Interviewer: The target is sirohydrochlorin cobaltochelatase from Pirellulaceae: MNSPASIDVNVSPGQSTAAGLLLIGHGTRDQTGTDQFFELGRILADRLGSVPVAVSLLEFQEPTIPQAFQELIDRGVQRVHVAPLLLFAAGHAKDDIPAIIRQCIGESPEVTTEQSRPLSRHPSIVELMVERISESLAMTNSPPSRTALIAVGRGSRWPCASTDMRMLTEIVAQRFAFAASATAFYAMASPSLPEVIDQVAGSGQFDSIVIHPHLLFEGRLYQAIMDQVNEAGMKHADVKFIVSNYLGPHANVADAIIDRSGLGATQNPERA

The starting minibinder is: NEEAEKILAELRELVDQGKWEEAYIALDDFEVEFYKENGDDEAEEIIFQLPLGFLGLLQEARERRR

Predicted starting complex, target first:
Amino acid sequence: MNSPASIDVNVSPGQSTAAGLLLIGHGTRDQTGTDQFFELGRILADRLGSVPVAVSLLEFQEPTIPQAFQELIDRGVQRVHVAPLLLFAAGHAKDDIPAIIRQCIGESPEVTTEQSRPLSRHPSIVELMVERISESLAMTNSPPSRTALIAVGRGSRWPCASTDMRMLTEIVAQRFAFAASATAFYAMASPSLPEVIDQVAGSGQFDSIVIHPHLLFEGRLYQAIMDQVNEAGMKHADVKFIVSNYLGPHANVADAIIDRSGLGATQNPERA
Amino acid sequence: NEEAEKILAELRELVDQGKWEEAYIALDDFEVEFYKENGDDEAEEIIFQLPLGFLGLLQEARERRR
Repeated sequence: MNSPASIDVNVSPGQSTAAGLLLIGHGTRDQTGTDQFFELGRILADRLGSVPVAVSLLEFQEPTIPQAFQELIDRGVQRVHVAPLLLFAAGHAKDDIPAIIRQCIGESPEVTTEQSRPLSRHPSIVELMVERISESLAMTNSPPSRTALIAVGRGSRWPCASTDMRMLTEIVAQRFAFAASATAFYAMASPSLPEVIDQVAGSGQFDSIVIHPHLLFEGRLYQAIMDQVNEAGMKHADVKFIVSNYLGPHANVADAIIDRSGLGATQNPERA
Repeated sequence: NEEAEKILAELRELVDQGKWEEAYIALDDFEVEFYKENGDDEAEEIIFQLPLGFLGLLQEARERRR
């Protein structure tokens, strides 16, 4: 029977072939980041209207993927769009998540699934990066001609993820007249953020450095990046360091997820 | 490698026209199609090298716009 927790008003005439979205976050022990993931889920649900959305976490916290998958089935979903919340291609998307989904299908063989690509290159993500960087520039009067951008990715053992981060740095930097741009990684890929900062700040060519942490949510990684930048500011006192916000639970992220899944929101302005 | 050179030439044209977003979308589409058609170690090597070549085109074009 339908879940009593949702107000199960009449669903549109197409619900017998009904699709639903299964959002999969990596998971974190950081409660602020977890709350932001759930907020993104609410933004998604609001934008998708009558299309069911279930959120899940791969690690550390509930709901688990099987729990959210079963929730969608209990709500009458017959086609599950699996949306891993990943900025870049990762082993989880290629191995862990498909394996879990196959197990869920084994228990409900009438349900079909398809899995979305990572968000990395989506135009809505690029626009959000530009917005976050633009917001940070309001805190300085340094001209772009004397400003460098360092975009910081999480890092990955997958070379394609590192190349994608570098491409995004160049695409976003094209929107600004920055004197230079560079990519750094927090872990598992080179160069590290401290290395890039020392090279860029040590050149003596820039008044300001904008650091963009290319992350979805608050967490230990963002805090560690902030600590590294604070230390760099003490070491390079002749340079102003400006850290943009991370992406956050934003309508642009939700729109990218919807577009990647092929689901239409009735009031998505990008689709008008 | 001939297909890789051909697509890079097409991407260069788009980048030179200022159509950078169109170019990176086209790269993604090419990679998906190329892997489907070839699905082997050689295809994977070419698909790995194309993003690096495209990155070079973007960096070169940025230098010219200064």

Designer: Every structure and effect on binding here is predicted by computation, not measured.

Interviewer: The first round is L27T+F48N. Binder L27 grazes target R121 and M167, while F48 rests on target P159. These swaps would impair recognition. True?

Designer: True, predicted recognition suffers, and the start remains the parent sequence. No reliable pose emerges. Losing hydrophobic contact may be the cause, but neither swap can be singled out.

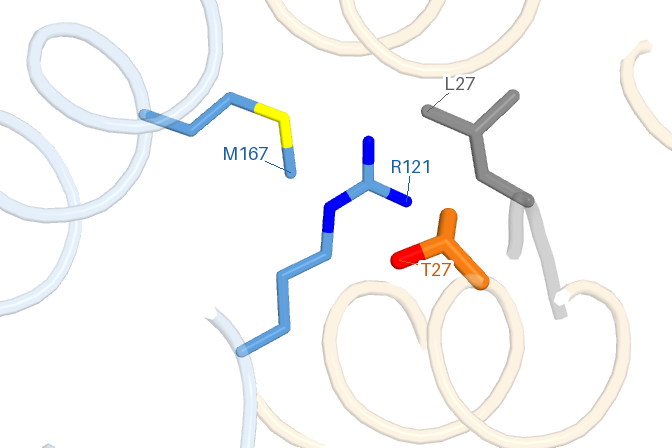
L27T beside target R121 and M167, with the old side chain gray, the new one orange and target residues blue. In every panel, a dashed line is a polar contact in that particular model; some don't hold up in repeat predictions, and the text doesn't count them.

Interviewer: In W20Y+V32H+D41P, only W20 has steady contacts, with target I171 and Q174. A stronger binder or a weaker one?

Designer: Much stronger, as modelled, and it becomes the parent sequence. Y20 keeps Q174, H32 reaches target R117, and P41 stays uninvolved. Binder Y24, L27 and D28 gain packing, so helix 2 may sit more snugly, though the credit is shared.

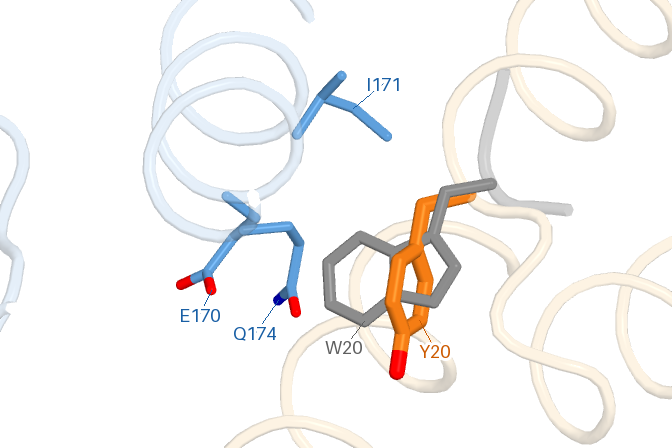
W20Y with target E170, I171 and Q174.

Interviewer: Y20 touches target Q174, while D29 and E31 form salt bridges with target R117 and R121. What does Y20I+D29Q+E31K do to complex formation?

Designer: It is predicted to be strongly disfavored. I20 only skims the target, Q29 loses the bridge, and K31 pairs with target D164 but sits near positive R121. Removing acids that face arginines probably hurts.

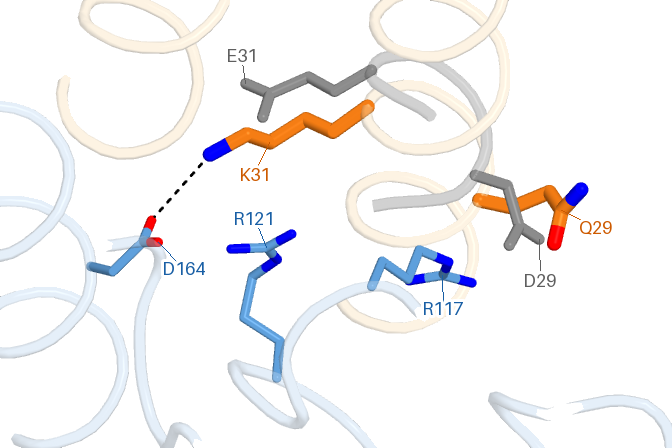
E31K and D29Q with target R117, R121 and D164.

Interviewer: E21 bridges to target R175, touches I171 and lies near like-charged E127. Binder F54 contacts target M167 and I171. True or false: E21Y+F54L would favor binding.

Designer: False; predicted binding falls. Y21 lies against target P123, V126 and I171 without the bridge, and L54 keeps only M167. The new packing apparently fails to repay those losses.

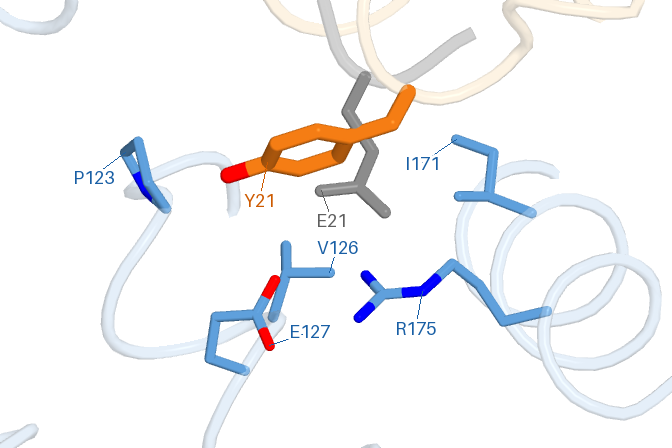
E21Y with target P123, V126, I171 and R175.

Interviewer: Y24 nestles among target R121, V126, M167, L168 and I171, and binder L52 meets target T163. Y24I+L52Y: good idea or bad?

Designer: Bad; modelled binding drops sharply. I24 retains only R121 and I171, while Y52 still meets T163. Lost packing without a compensating polar contact could explain it, as could extra bulk at 52.

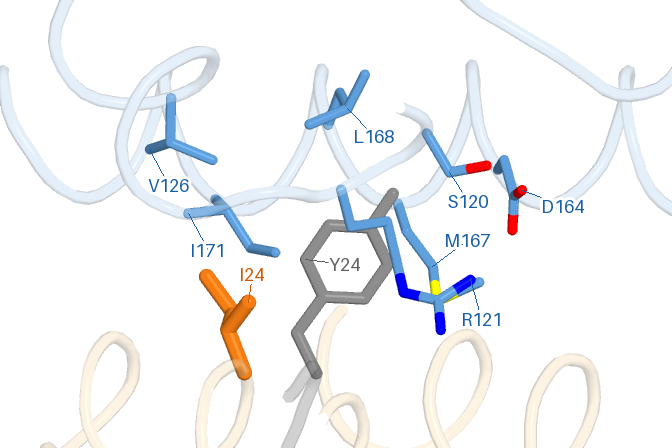
Y24I with target R121, V126, M167, L168 and I171.

Interviewer: E21Y+L55Q+R62Q changes the partners of target R175, of R166 and M167, and of E170, respectively. Recognition would suffer. True?

Designer: True, and severely, in the prediction. Y21 hydrogen-bonds to target E127, Q55 contacts target T163 and M167, and Q62 hardly reaches E170. Binder D28 and D29 each lose a salt bridge too. A polar residue at 55 may be part of the cost.

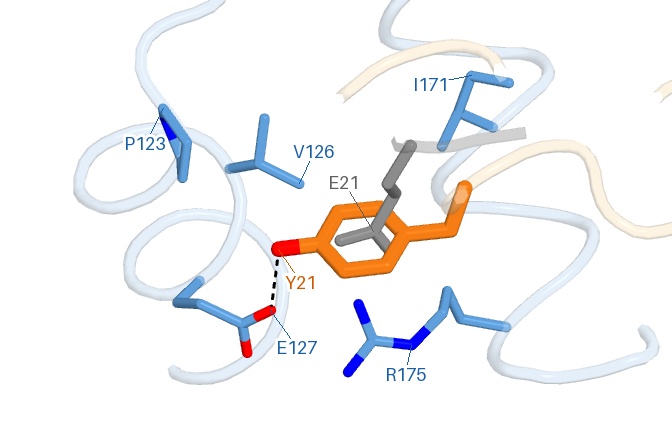
E21Y with target V126, E127 and R175.

Interviewer: L55M+R62K is more conservative, changing the leucine on target R166 and M167 and the arginine bridging to target E170. Stronger or weaker?

Designer: Far weaker, by prediction. Both replacements keep those partners, but binder L58 loses target M167 and E170, and D29 loses its bridge. Altered side-chain shape may disturb the surrounding fit.

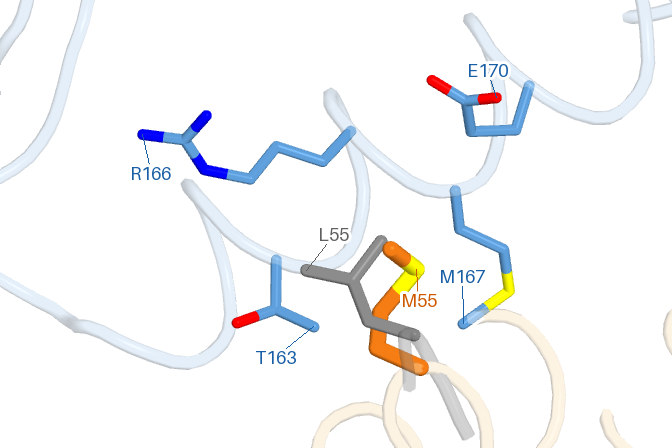
L55M with target T163, R166, M167 and E170.

Interviewer: F48 leans on target P159. How does F48Y affect complex formation?

Designer: It is predicted to change little, so the parent sequence stays. Y48 contacts target C160 instead, suggesting that either aromatic ring suits this spot.

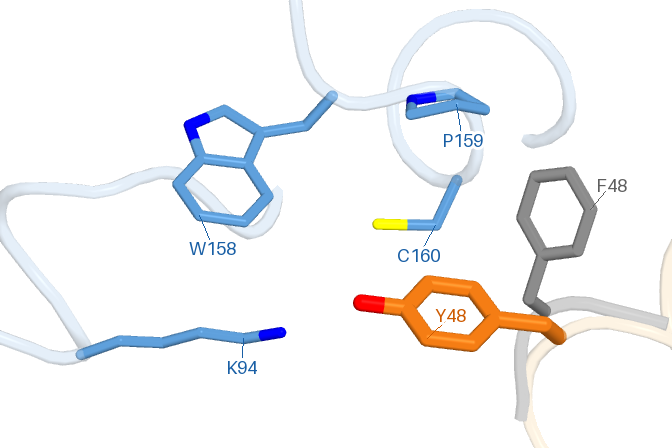
F48Y with target W158, P159 and C160.

Interviewer: F54 sits against target M167 and I171. True or false: F54Y would favor binding.

Designer: False; computed binding is much poorer. Y54 keeps M167 but loses I171. The only addition is a hydroxyl, which is probably hard to accommodate against this nonpolar patch.

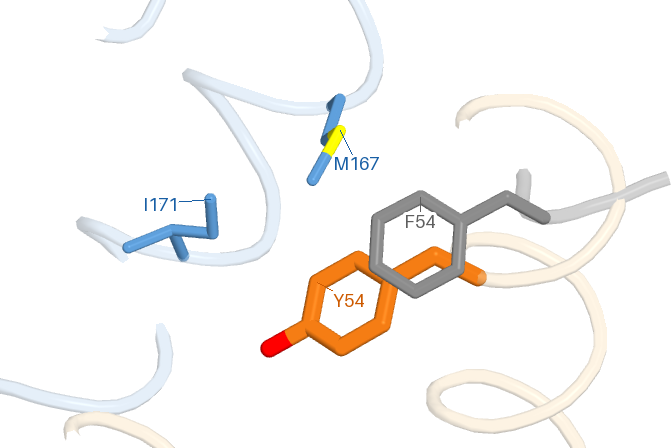
F54Y with target M167 and I171.

Interviewer: Y24F+D29R alters the ring lying between target R121 and I171 and the acid paired with target R117. Good idea or bad?

Designer: Bad, with a steep predicted drop. F24 retains most of the packing, but R29 has no stable partner, and binder D28 and H32 lose contacts with target arginines. Charge reversal near R117 is a plausible cause, though the missing hydroxyl could contribute.

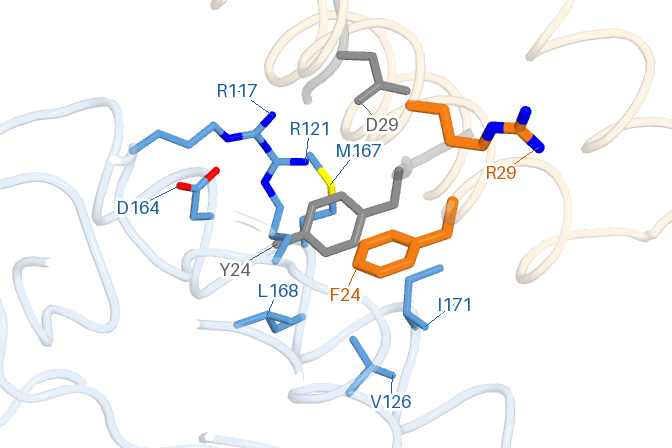
Y24F and D29R with target R117, R121, V126, M167 and I171.

Interviewer: Y35 has no lasting contact with the target. Y35R would impair recognition. True?

Designer: Not true; predicted recognition improves, and Y35R joins the parent sequence. R35 lies near target K94, another positive charge, so the contacts don't explain the gain.

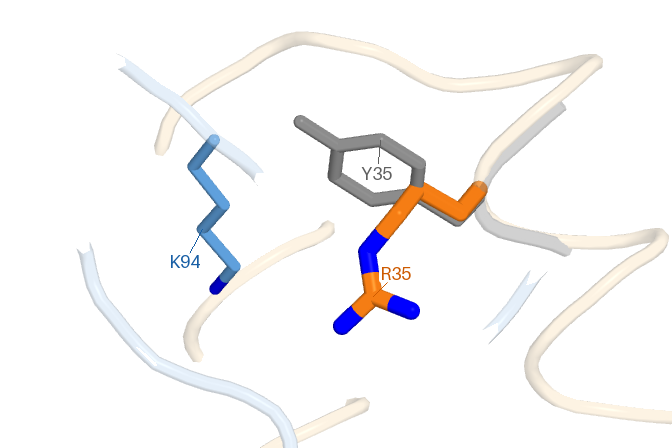
Y35R with target K94.

Interviewer: D29Y replaces an acid bridging to target R117. Stronger or weaker than the new parent sequence?

Designer: Weaker, as computed. Y29 finds no steady partner, and binder D28 loses its backbone hydrogen bond to R117. This lone swap supports the idea that the acid at 29 helps secure that arginine.

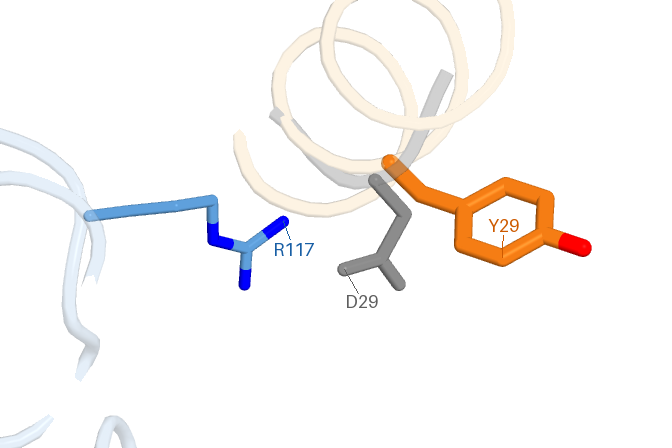
D29Y with target R117.

Interviewer: F48Y returns, now alongside R35, again changing the ring on target P159. What happens to complex formation?

Designer: It is expected to stay about level, and F48 is kept. Y48 touches target P159 and C160, so the hydroxyl seems tolerated without adding much.

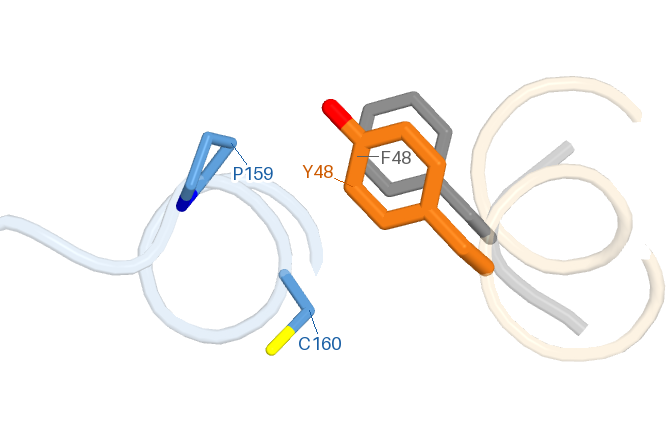
F48Y with target P159 and C160.

Interviewer: Y24 contacts target R121, V126, M167 and I171, and binder P51 also touches M167. True or false: Y24S+P51T would favor binding.

Designer: True, in the prediction, and both enter the parent sequence. S24 hydrogen-bonds to R121, while T51 keeps M167 and hydrogen-bonds to target T163. These bonds may outweigh losing the ring and binder D28's bridge to R121, but neither swap is tested alone.

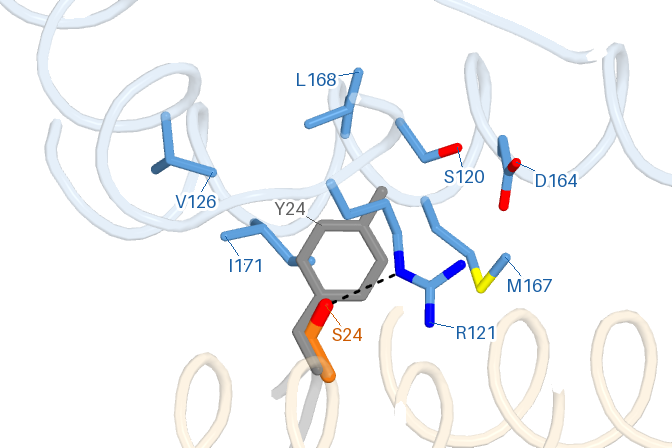
Y24S with target R121, V126, M167 and I171.

Interviewer: D28 bridges to target R117 and R260, E31 to target R121, and R62 to target E170. D28L+E31Q+R62V: good idea or bad?

Designer: Bad; predicted binding falls a long way, with no dependable pose to inspect. Stripping two acids from the arginine-rich patch is a likely reason.

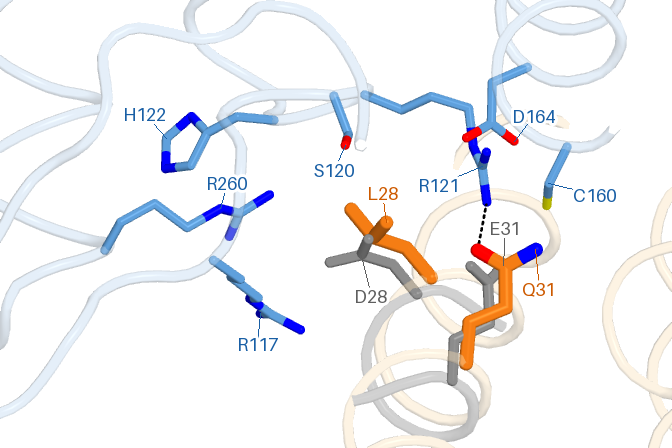
D28L and E31Q with target R117, R121, D164 and R260.

Interviewer: E21 pairs with target R175 near E127, and binder H32 rests on target R117. E21V+H32Q would impair recognition. True?

Designer: Not true; modelled recognition holds steady, and the parent sequence stands. V21 touches target P123, and Q32 adds a hydrogen bond to R117. New contacts and relief from E127's repulsion may offset the lost bridge.

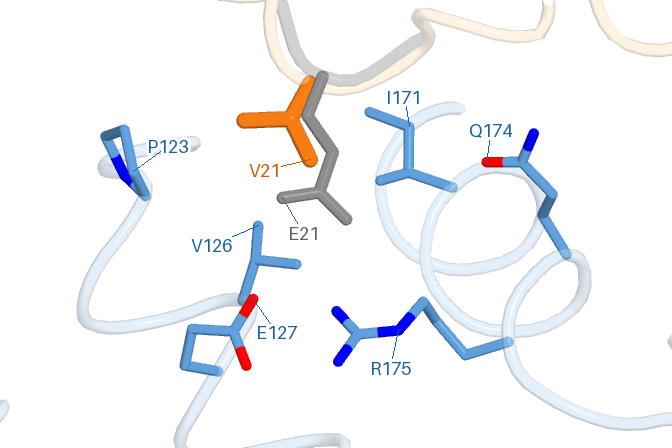
E21V with target P123, E127 and R175.

Interviewer: R62 bridges to target E170 and hydrogen-bonds to target S181. Is R62V alone stronger or weaker?

Designer: Neither; it is predicted to bind equivalently, and R62 stays. V62 merely brushes target E170 and Q174, so the bridge looks dispensable. That points to D28L, E31Q or both for the earlier triple swap's loss.

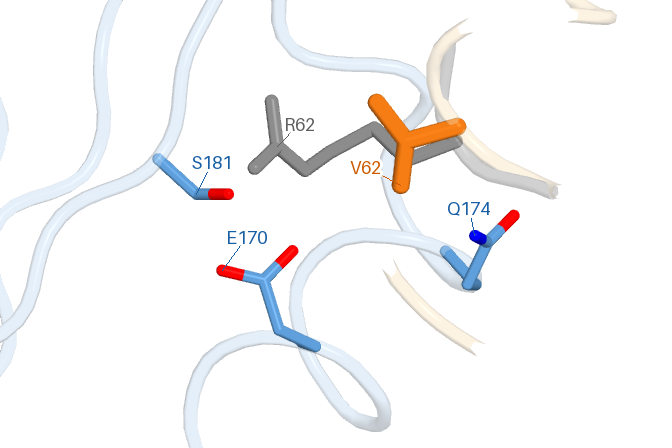
R62V with target E170, Q174 and S181.

Interviewer: Q59 lies against target E170. What does Q59K do to complex formation?

Designer: Essentially nothing, by prediction, so it isn't kept. K59 still touches E170 but forms no salt bridge, which may be why the added charge brings no benefit.

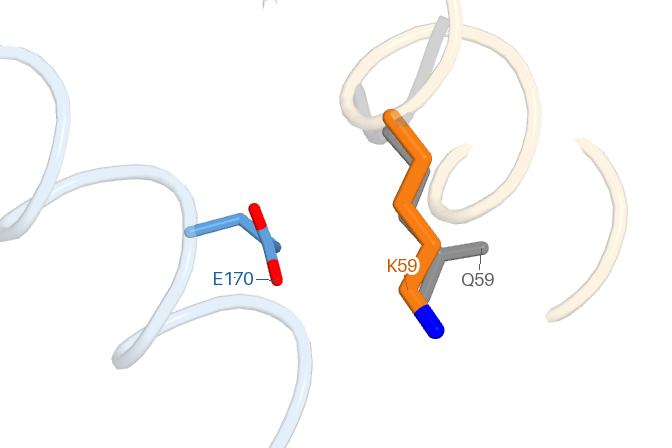
Q59K with target E170.

Interviewer: Which design comes out best?

Designer: The one carrying W20Y+Y24S+V32H+Y35R+D41P+P51T, predicted to bind far better than the start: NEEAEKILAELRELVDQGKYEEASIALDDFEHEFRKENGDPEAEEIIFQLTLGFLGLLQEARERRR

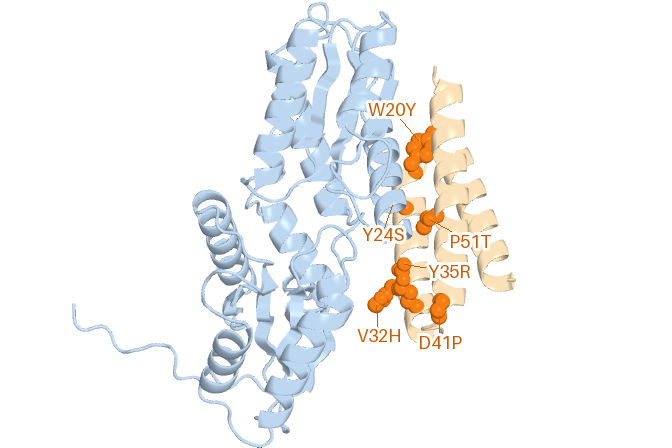
The whole final complex, with the target pale blue, the binder pale orange and side chains that differ from the start as orange spheres.

Interviewer: What does this target want from a binder?

Designer: On binder helix 2, the predictions favor acids at 28, 29 and 31, facing target R117, R121 and R260. On helix 3, they favor nonpolar F54, L55 and L58 around target M167, with either phenylalanine or tyrosine at 48. Small hydroxyl-bearing residues at 24 and 51 do well as a pair, hydrogen-bonding to target R121 and T163. Binder Y20, H32 and P41 help as a group, and R35 helps for unclear reasons.

Positions 59 and 62 look more forgiving. The predictions argue against removing or reversing those acidic charges, adding a hydroxyl at 54 and, less certainly, replacing the leucine at 55.